Biochemist: A tyrosine on a short helix stands out at this site, with a glycine-rich loop nearby. The target is a bacterial peptidase A2 domain-containing protein, and the binder is a nanobody, both numbered sequentially.

Target: MQFIEHDGLIFIPITLGYNSKSYQVTDCILDTGSAGTIIDVDLIGFNPKIPGILKRLHGIGGHQDVVAQQVDFIKIENCRLENILVEFGDLKNSYGIKGILGTNLLRFMNFYLNFNQREIEFFFNE

Starting nanobody: QVQLVESGGGLVQAGDSLRLSCAASGRTISPIAMGWFRQAPGKERERVASISWINGKTDYADSVKGRFTISRDNAKRTLYLQMNTLKPEDTAVYYCAAARTLYTEYWGQGTQVTVSS

Predicted starting complex, target first:
Amino acid sequence: MQFIEHDGLIFIPITLGYNSKSYQVTDCILDTGSAGTIIDVDLIGFNPKIPGILKRLHGIGGHQDVVAQQVDFIKIENCRLENILVEFGDLKNSYGIKGILGTNLLRFMNFYLNFNQREIEFFFNE
Amino acid sequence: QVQLVESGGGLVQAGDSLRLSCAASGRTISPIAMGWFRQAPGKERERVASISWINGKTDYADSVKGRFTISRDNAKRTLYLQMNTLKPEDTAVYYCAAARTLYTEYWGQGTQVTVSS
């Protein structure tokens, strides 16, 4: 698939299955330096009644509360992953980003990056 | 190893201006955001201003709105804080900070700004 590179960061689209609905998140940062996966809360119909864990983040954009919930699935190209914990918080107003894909998700895939062609390919684990 | 290095602090009179700079020492970083914090003696560290590295969106503490301006130079990977109309209550150690992700932050050692009446 094609990726967007901006200021040394790689952006890819995902499909998020949440609360029996499907959402396209077009610009997620691929970040092997992050342990967790975070999606902007305003991109989905957030349901606080789904069991979750409340966390407080202290960052450059200020303090905020985030809620970690297990989502229905995350899909990247033809790779579908279930049982992924996703944190929902304010990424858009604080940083102008839609999501960060961390190693809790990425560890289940192999992928190749081609910077000359702006291409990334995802494979099942070998 | 990455270190953030602040410069431009000093002693000035009320009403004066100062410009703080922050640059990375060592490896280049690709942050998602950078900001300025300050800590006066006996007070908690407070956020002064922030800028997204992604879309350039800025945010300011109410106490500095209209007087301070945060900016970046992408080519030099340098963060600036222009401080105009300085007041004695702006006296603090000013820290530069950067986040590569929401969970990783880098801090500078700080630069003293002292504003006399």
């Amino acid at each position: 698939m094609q990726f967007i590179e901006h200021d040394g960061l790689i952006f890819i689209p995902i499909t998020l299955g949440y609360n029996s609905k499907s959402y396209q998140v077009t610009d997620c940062i691929l970040d092997t330096g992050s342990a967790g996966t975070i999606i902007d809360v305003d991109l989905i119909g957030f349901n606080p009644k789904i069991p979750g864990i409340l966390k407080r983040l202290h960052g450059i954009g200020g303090h905020q509360d985030v809620v970690a919930q297990q989502v229905d699935f995350i899909k990247i190209e033809n790779c579908r992953l279930e049982n992924i914990l996703v944190e929902f918080g304010d990424l858009k107003n604080s940083y102008g980003i839609k999501g960060i894909l961390g190693t809790n998700l990425l560890r289940f895939m192999n992928f190749y990056l081609n910077f000359n062609q702006r291409e990334i390919e995802f494979f099942f684990n070998e | 190893q990455v270190q953030l290095v602040e410069s431009g602090g000093g002693l000035v009179q009320a009403g004066d201006s100062l410009r703080l700079s922050c640059a990375a020492s060592g490896r280049t970083i690709s942050p998602i955001a950078m900001g300025w914090f300050r800590q006066a003696p006996g007070k908690e560290r407070e956020r002064v201003a922030s800028i997204s590295w992604i879309n350039g969106k800025t945010d300011y503490a109410d106490s500095v709105k209209g007087r301070f301006t945060i900016s970046r130079d992408n080519a030099k990977r340098t963060l600036y804080l222009q401080m105009n109309t300085l007041k004695p209550e702006d006296t603090a150690v000013y820290y530069c900070a950067a986040a590569r992700t929401l969970y990783t932050e880098y801090w500078g050692q700080g630069t003293q700004v002292t504003v006399s009446s």

Structural biologist: That tyrosine is the target's Tyr95, and the loop carries its Ile60. Every structure and binding effect here is computed by a predictive model, not measured. Each step is compared with the reference, the best design so far.

Biochemist: What does the binder's Ser52 to Gln do in CDR2?

Structural biologist: It is predicted to be beneficial and becomes the reference. Serine hydrogen-bonds to the backbone of target Tyr95. Glutamine still lies against that residue but bonds to the backbone of Asn93, Ser94 and Gly96, so its longer reach probably helps.

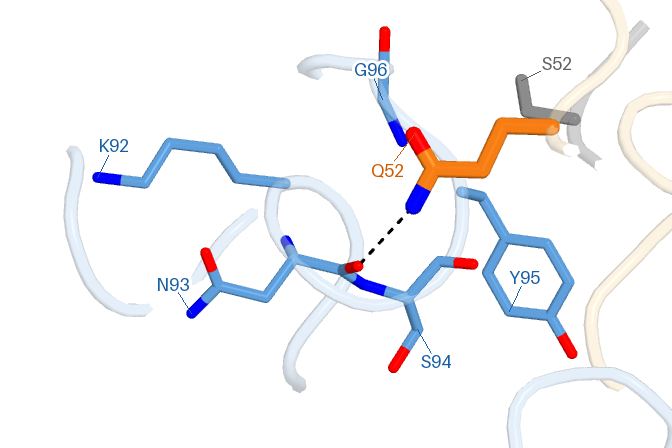
Ser52 to Gln beside target Asn93 to Gly96, with the old side chain gray, the new one orange and target residues blue. The close-ups each come from a single predicted structure, whose polar contacts are dashed; the text counts only contacts that most of the models share.

Biochemist: And Ser30 to Gly in CDR1, Gln52 to Asn, and Leu102 to Pro in CDR3, together?

Structural biologist: That scores far below the reference, which stays. The old residues touched target Asp7, Leu9, the helix and a hydrophobic patch. Now the model cannot place the nanobody reliably, and no single mutation can be blamed.

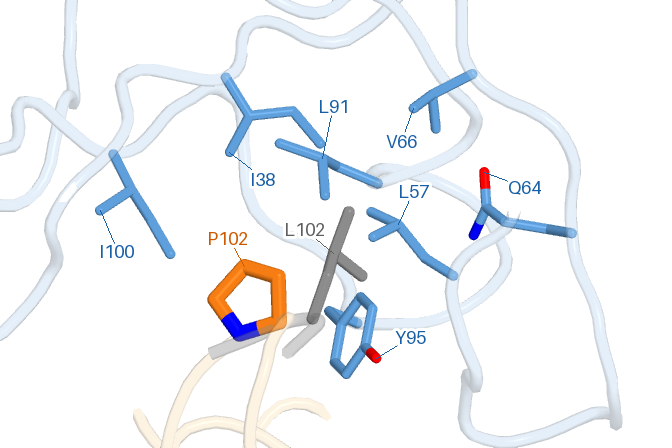
Leu102 to Pro with target Ile38, Leu57, Leu91 and Tyr95.

Biochemist: What about Ala33 to Gly in CDR1?

Structural biologist: It is predicted to be neutral, so alanine stays. Its methyl rests on target Tyr95, which glycine only grazes. Binder Ala99 picks up contact with that tyrosine, perhaps compensating.

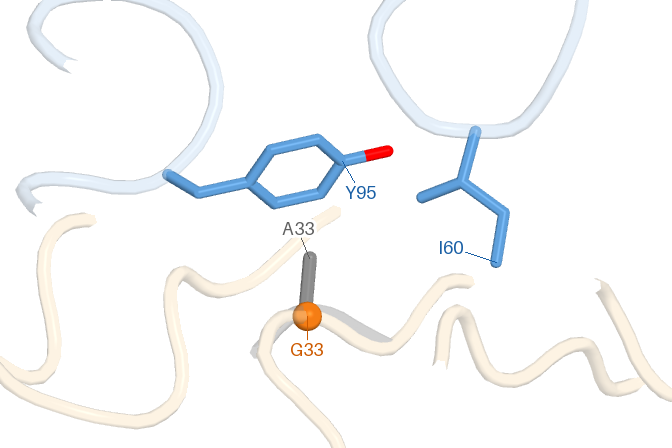
Ala33 to Gly near target Ile60 and Tyr95.

Biochemist: Next door, Met34 to Trp?

Structural biologist: The predicted effect is negative, and methionine stays. Both residues merely brush target Ile60, while binder Arg77 loses a hydrogen bond to target Asp7. This position usually faces the nanobody's core, where tryptophan may be too bulky.

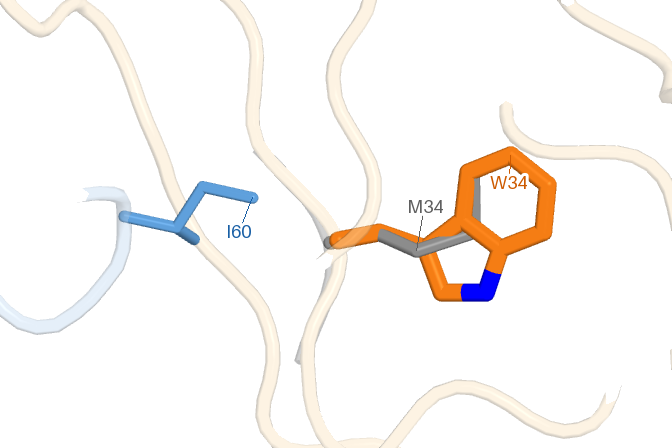
Met34 to Trp near target Ile60.

Biochemist: How does Leu102 to Phe fare?

Structural biologist: It is inferior by the score and is dropped. Phenylalanine keeps leucine's contacts with target Ile38, Leu57, Leu91 and Tyr95 and adds Gln64. Touching more is not necessarily fitting better, and the ring may crowd this patch.

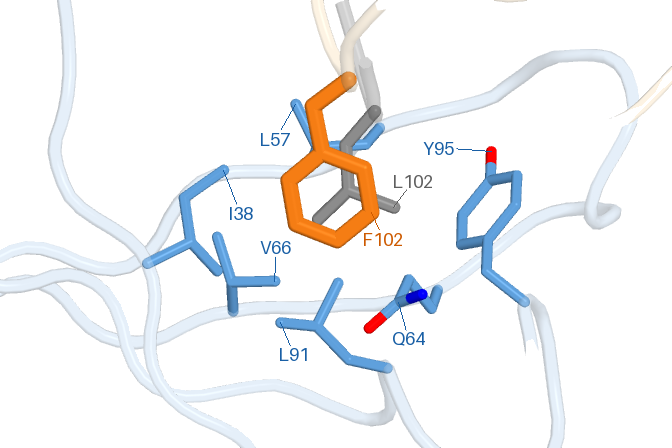
Leu102 to Phe among target Ile38, Leu57, Gln64, Leu91 and Tyr95.

Biochemist: And Ser50 to Met in CDR2?

Structural biologist: That is expected to enhance affinity, and it joins the reference. Serine hardly reaches target Ile60, whereas methionine lies against Gly61 and Tyr95. A flexible, nonpolar chain plausibly fills the space between loop and helix. Binder Trp53 also gains contact with target Asp7, though binder Ala97 leaves Ile60.

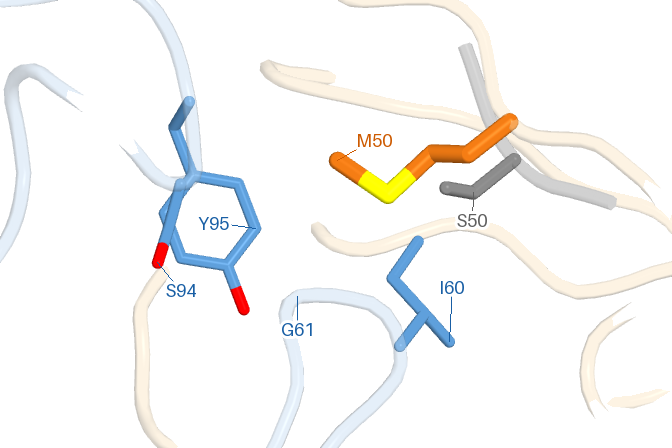
Ser50 to Met with target Ile60, Gly61 and Tyr95.

Biochemist: Suppose CDR3 takes Thr101 to Leu, Leu102 to Gln and Glu105 to Asp at once?

Structural biologist: The set scores below the reference and is discarded. Leu101 gains contact with target Ile29 and Asp31, and Asp105 preserves the hydrogen bond to the target's Ile60 backbone. But Gln102 leaves the hydrophobic patch for target Ser34 and Gly36, and binder Arg100 loses its salt bridge to Asp31. Either change could contribute.

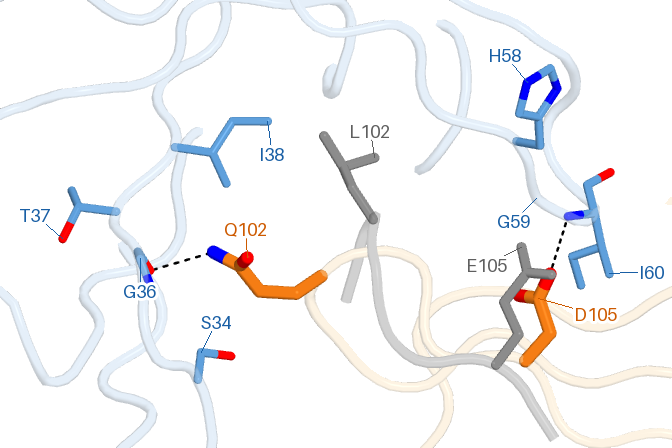
Leu102 to Gln and Glu105 to Asp with target Ser34, Gly36, Gly59 and Ile60.

Biochemist: What about Asn55 to Tyr in CDR2?

Structural biologist: It is predicted to be deleterious, so asparagine remains. Neither side chain does more than skim target Gly96. Binder Trp53 loses target Asp7 while Met50 gains Ile60, so the contacts give no clear explanation.

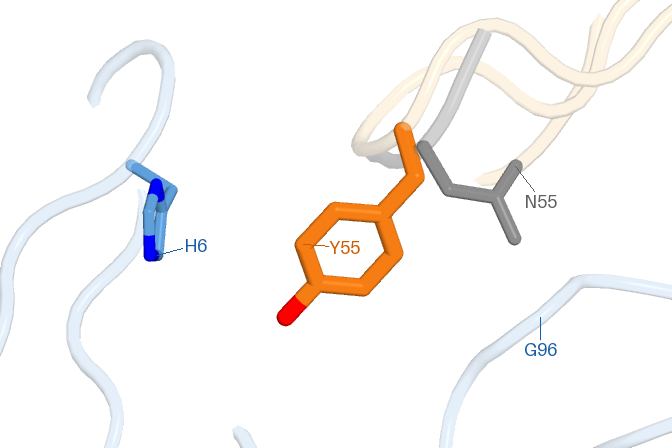
Asn55 to Tyr near target His6 and Gly96.

Biochemist: And Leu102 to Pro by itself?

Structural biologist: It is superior by the score and becomes the reference. Proline retains only target Tyr95 from leucine's partners. Binder Met50 gains target Ile60, and Gln52 loses its bond to target Ser94. The contacts hardly explain the gain, but proline may hold CDR3 in a suitable shape. Evidently it was not enough alone to cause the earlier triple mutant's collapse.

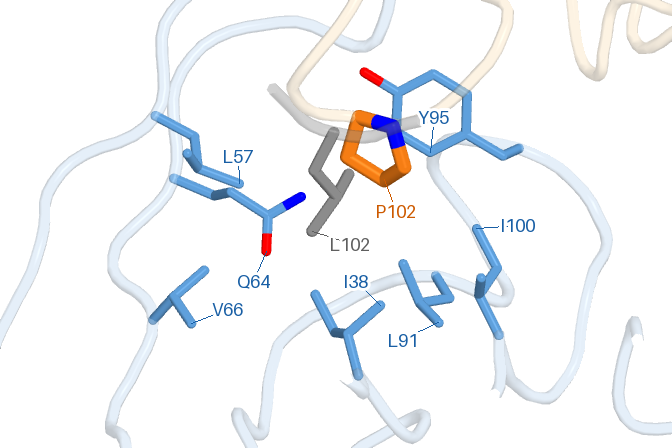
Leu102 to Pro with target Ile38, Leu57, Tyr95 and Ile100.

Biochemist: Beside it, Thr101 to Asn?

Structural biologist: The score is essentially unchanged, and threonine stays. Contact with target Ile100 gives way to a hydrogen bond with Asp31, while binder Pro102 takes over Ile100. It looks like an even trade.

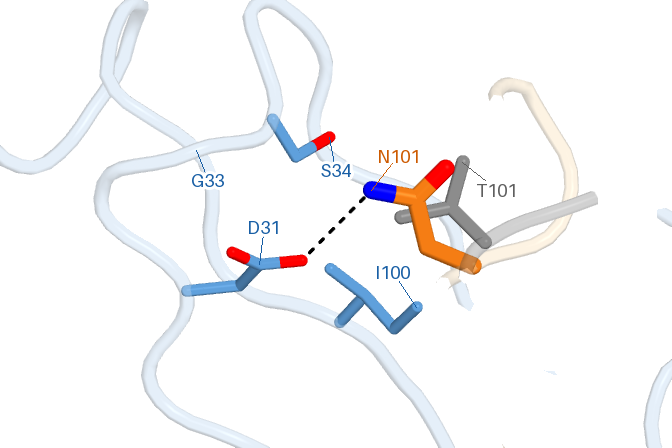
Thr101 to Asn with target Asp31 and Ile100.

Biochemist: What does Met34 to Val do?

Structural biologist: It scores level with the reference and is not adopted. Neither residue makes lasting contact with the target. The position seems to tolerate a smaller hydrophobic side chain better than a large ring.

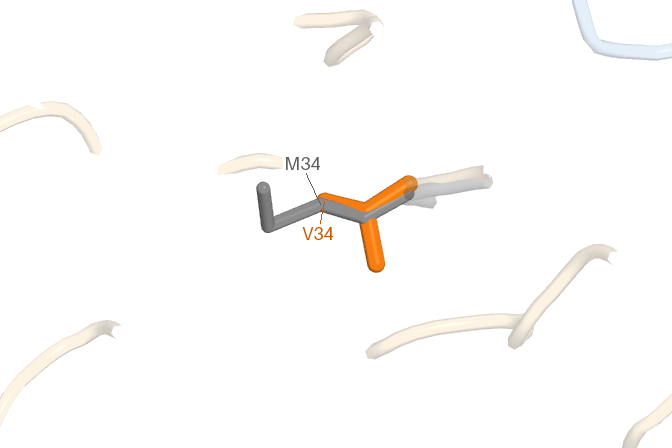
Met34 to Val, with no target residue close enough to draw.

Biochemist: And Pro102 to Phe?

Structural biologist: That is expected to reduce affinity sharply, so proline stays. Phenylalanine spreads beyond target Tyr95 to Ile38, Leu57, Gln64, Val66 and Leu91. Meanwhile binder Arg100 stops packing on target Gly33, and binder Thr101 leaves target Ile100. The ring may fit only by displacing its neighbours.

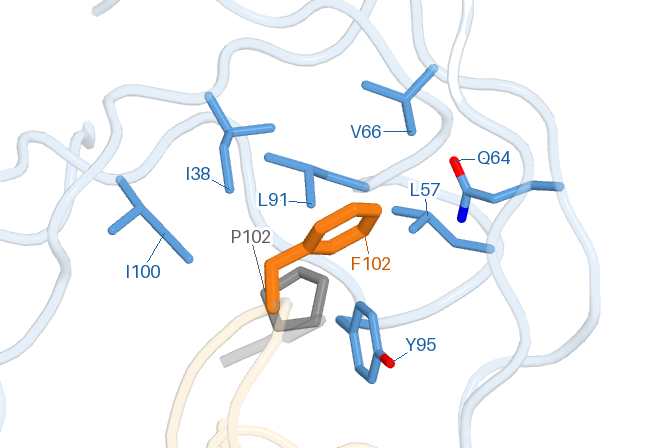
Pro102 to Phe among target Ile38, Leu57, Val66, Leu91 and Tyr95.

Biochemist: Further along CDR3, Tyr103 to Gly?

Structural biologist: The predicted effect is negative, and tyrosine is retained. It covers target Ile38 and Leu57 and hydrogen-bonds to Glu87, whereas glycine just brushes His58. Binder Ile54 and Arg72 gain contacts with target Leu9 and Asp7, apparently too little to replace a ring with a polar tip.

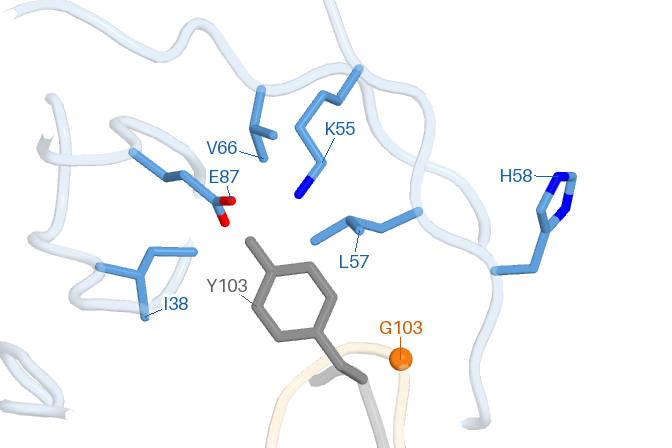
Tyr103 to Gly with target Ile38, Leu57, His58 and Glu87.

Biochemist: How about Gln52 to Asn alone?

Structural biologist: It scores below the reference, so glutamine stays. Asparagine still touches target Tyr95 but loses the backbone bonds to Asn93 and Gly96. The same amide, one carbon shorter, probably cannot reach them.

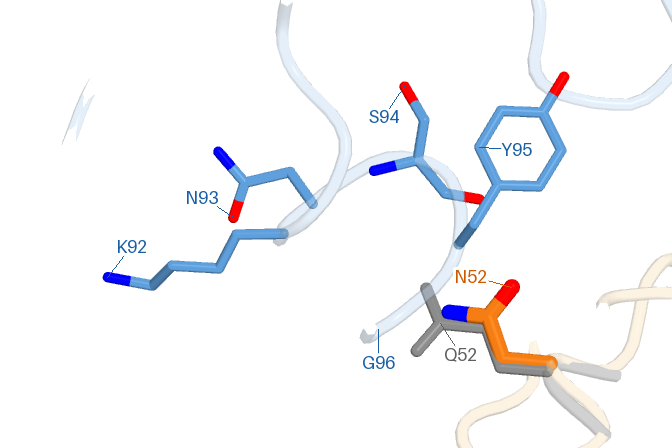
Gln52 to Asn beside target Asn93, Tyr95 and Gly96.

Biochemist: And Arg100 to Asp in CDR3?

Structural biologist: It is predicted to be deleterious and is left out. Arginine forms a salt bridge with target Asp31 and hydrogen-bonds to the target's Gly33 backbone. Aspartate does neither, and its negative charge is likely unwelcome near Asp31. Binder Met50 and Ala99 also lose contacts with the glycine-rich loop.

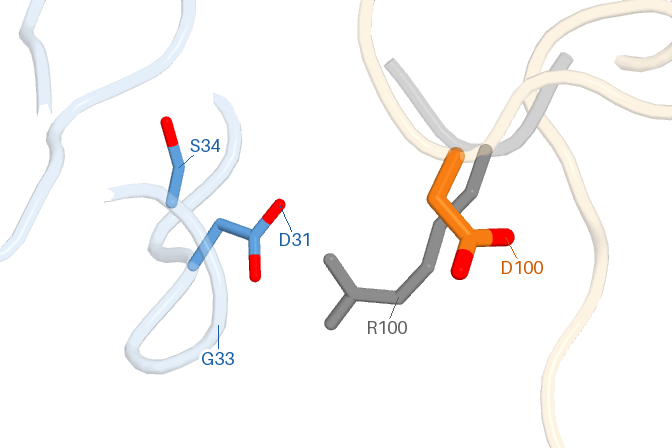
Arg100 to Asp with target Asp31 and Gly33.

Biochemist: What happens with Gln52 to Trp?

Structural biologist: Tryptophan is inferior by the score, and the reference holds. It lies along target Ser94, Tyr95 and Gly96 and bonds to the Ser94 backbone, but gives up glutamine's bonds to Asn93 and Gly96. Binder Ala33 loses target Tyr95 and Met50 loses target Gly61, which suggests crowding.

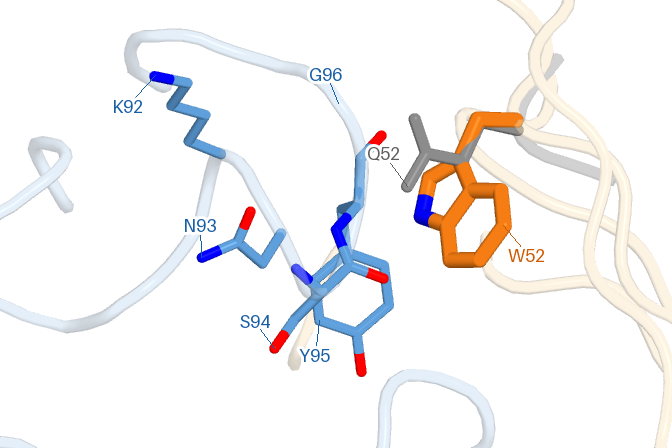
Gln52 to Trp beside target Ser94, Tyr95 and Gly96.

Biochemist: Now Met34 to Val, Trp53 to Leu in CDR2, and Thr101 to Asn together?

Structural biologist: The predicted effect is positive, and all three enter the reference. Asn101 exchanges target Ile100 for a hydrogen bond to Asp31, Val34 grazes target Ile60, and Leu53 largely gives up tryptophan's contact with target Asp7. Binder Ala33 and Ile54 gain target Ile60 and Ile97, while Gln52 swaps its bond from target Gly96 to Ser94. Val34 and Asn101 were each neutral alone, but Leu53 is never tested singly, so the gain could come from it or from the combination.

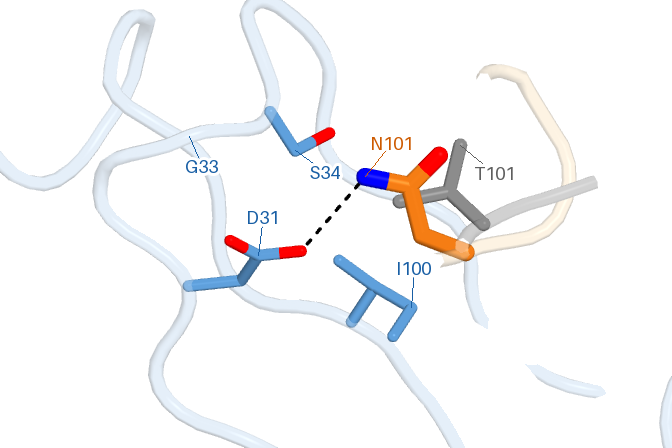
Thr101 to Asn with target Asp31, Gly33, Ser34 and Ile100.

Biochemist: And Ile54 to Val in CDR2?

Structural biologist: It is predicted to be neutral, so isoleucine stays. Both rest on target Phe11 and Ile97, and the extra carbon seems dispensable. New contacts from binder Ser30 to target Gly8 and from binder Arg72 to target Asp7 bring no clear advantage.

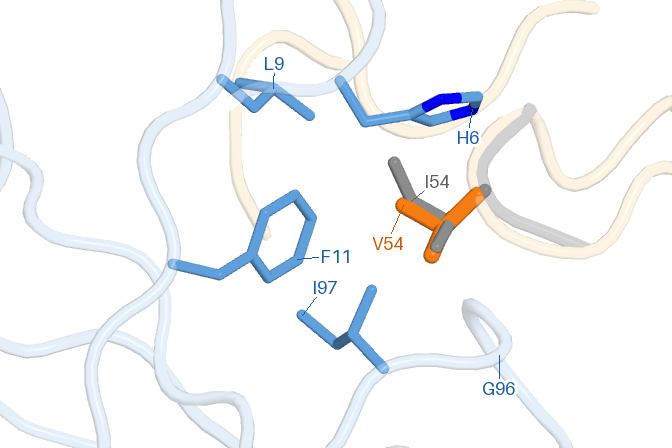
Ile54 to Val against target Phe11 and Ile97.

Biochemist: Which design is best overall?

Structural biologist: The one with Val34, Met50, Gln52, Leu53, Asn101 and Pro102. It scores far above the start and its interface is predicted with confidence, though real binding remains unknown.

Final nanobody: QVQLVESGGGLVQAGDSLRLSCAASGRTISPIAVGWFRQAPGKERERVAMIQLINGKTDYADSVKGRFTISRDNAKRTLYLQMNTLKPEDTAVYYCAAARNPYTEYWGQGTQVTVSS

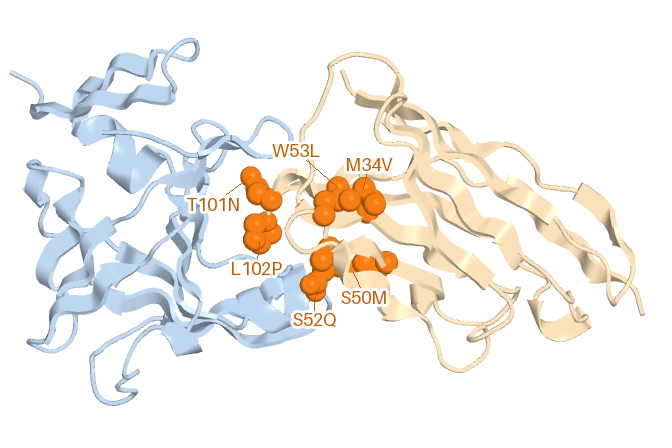
The whole final complex, with the target pale blue, the binder pale orange and side chains that differ from the start as orange spheres.

Biochemist: So what does this target want from a binder?

Structural biologist: The predictions favor compact nonpolar residues around target Tyr95, here binder Ile32, Ala33 and Pro102, and a glutamine at 52 long enough to hydrogen-bond to the helix backbone. They favor methionine at 50 against the target's Ile60 loop, which binder Phe37, Ala99, Glu105 and Trp107 also contact. Target Asp31 suits a positive arginine at 100, with asparagine at 101 optional. Tyrosine at 103 serves both the hydrophobic Ile38 and Leu57 and the polar Glu87 of the target, and a branched hydrophobic residue at 54 covers its Phe11 and Ile97.

They disfavor large rings at binder positions 34, 52, 55 and 102, a shorter side chain at 52, aspartate at 100 and glycine at 103. On this surface, reach, charge and fit appear to matter more than touching additional residues.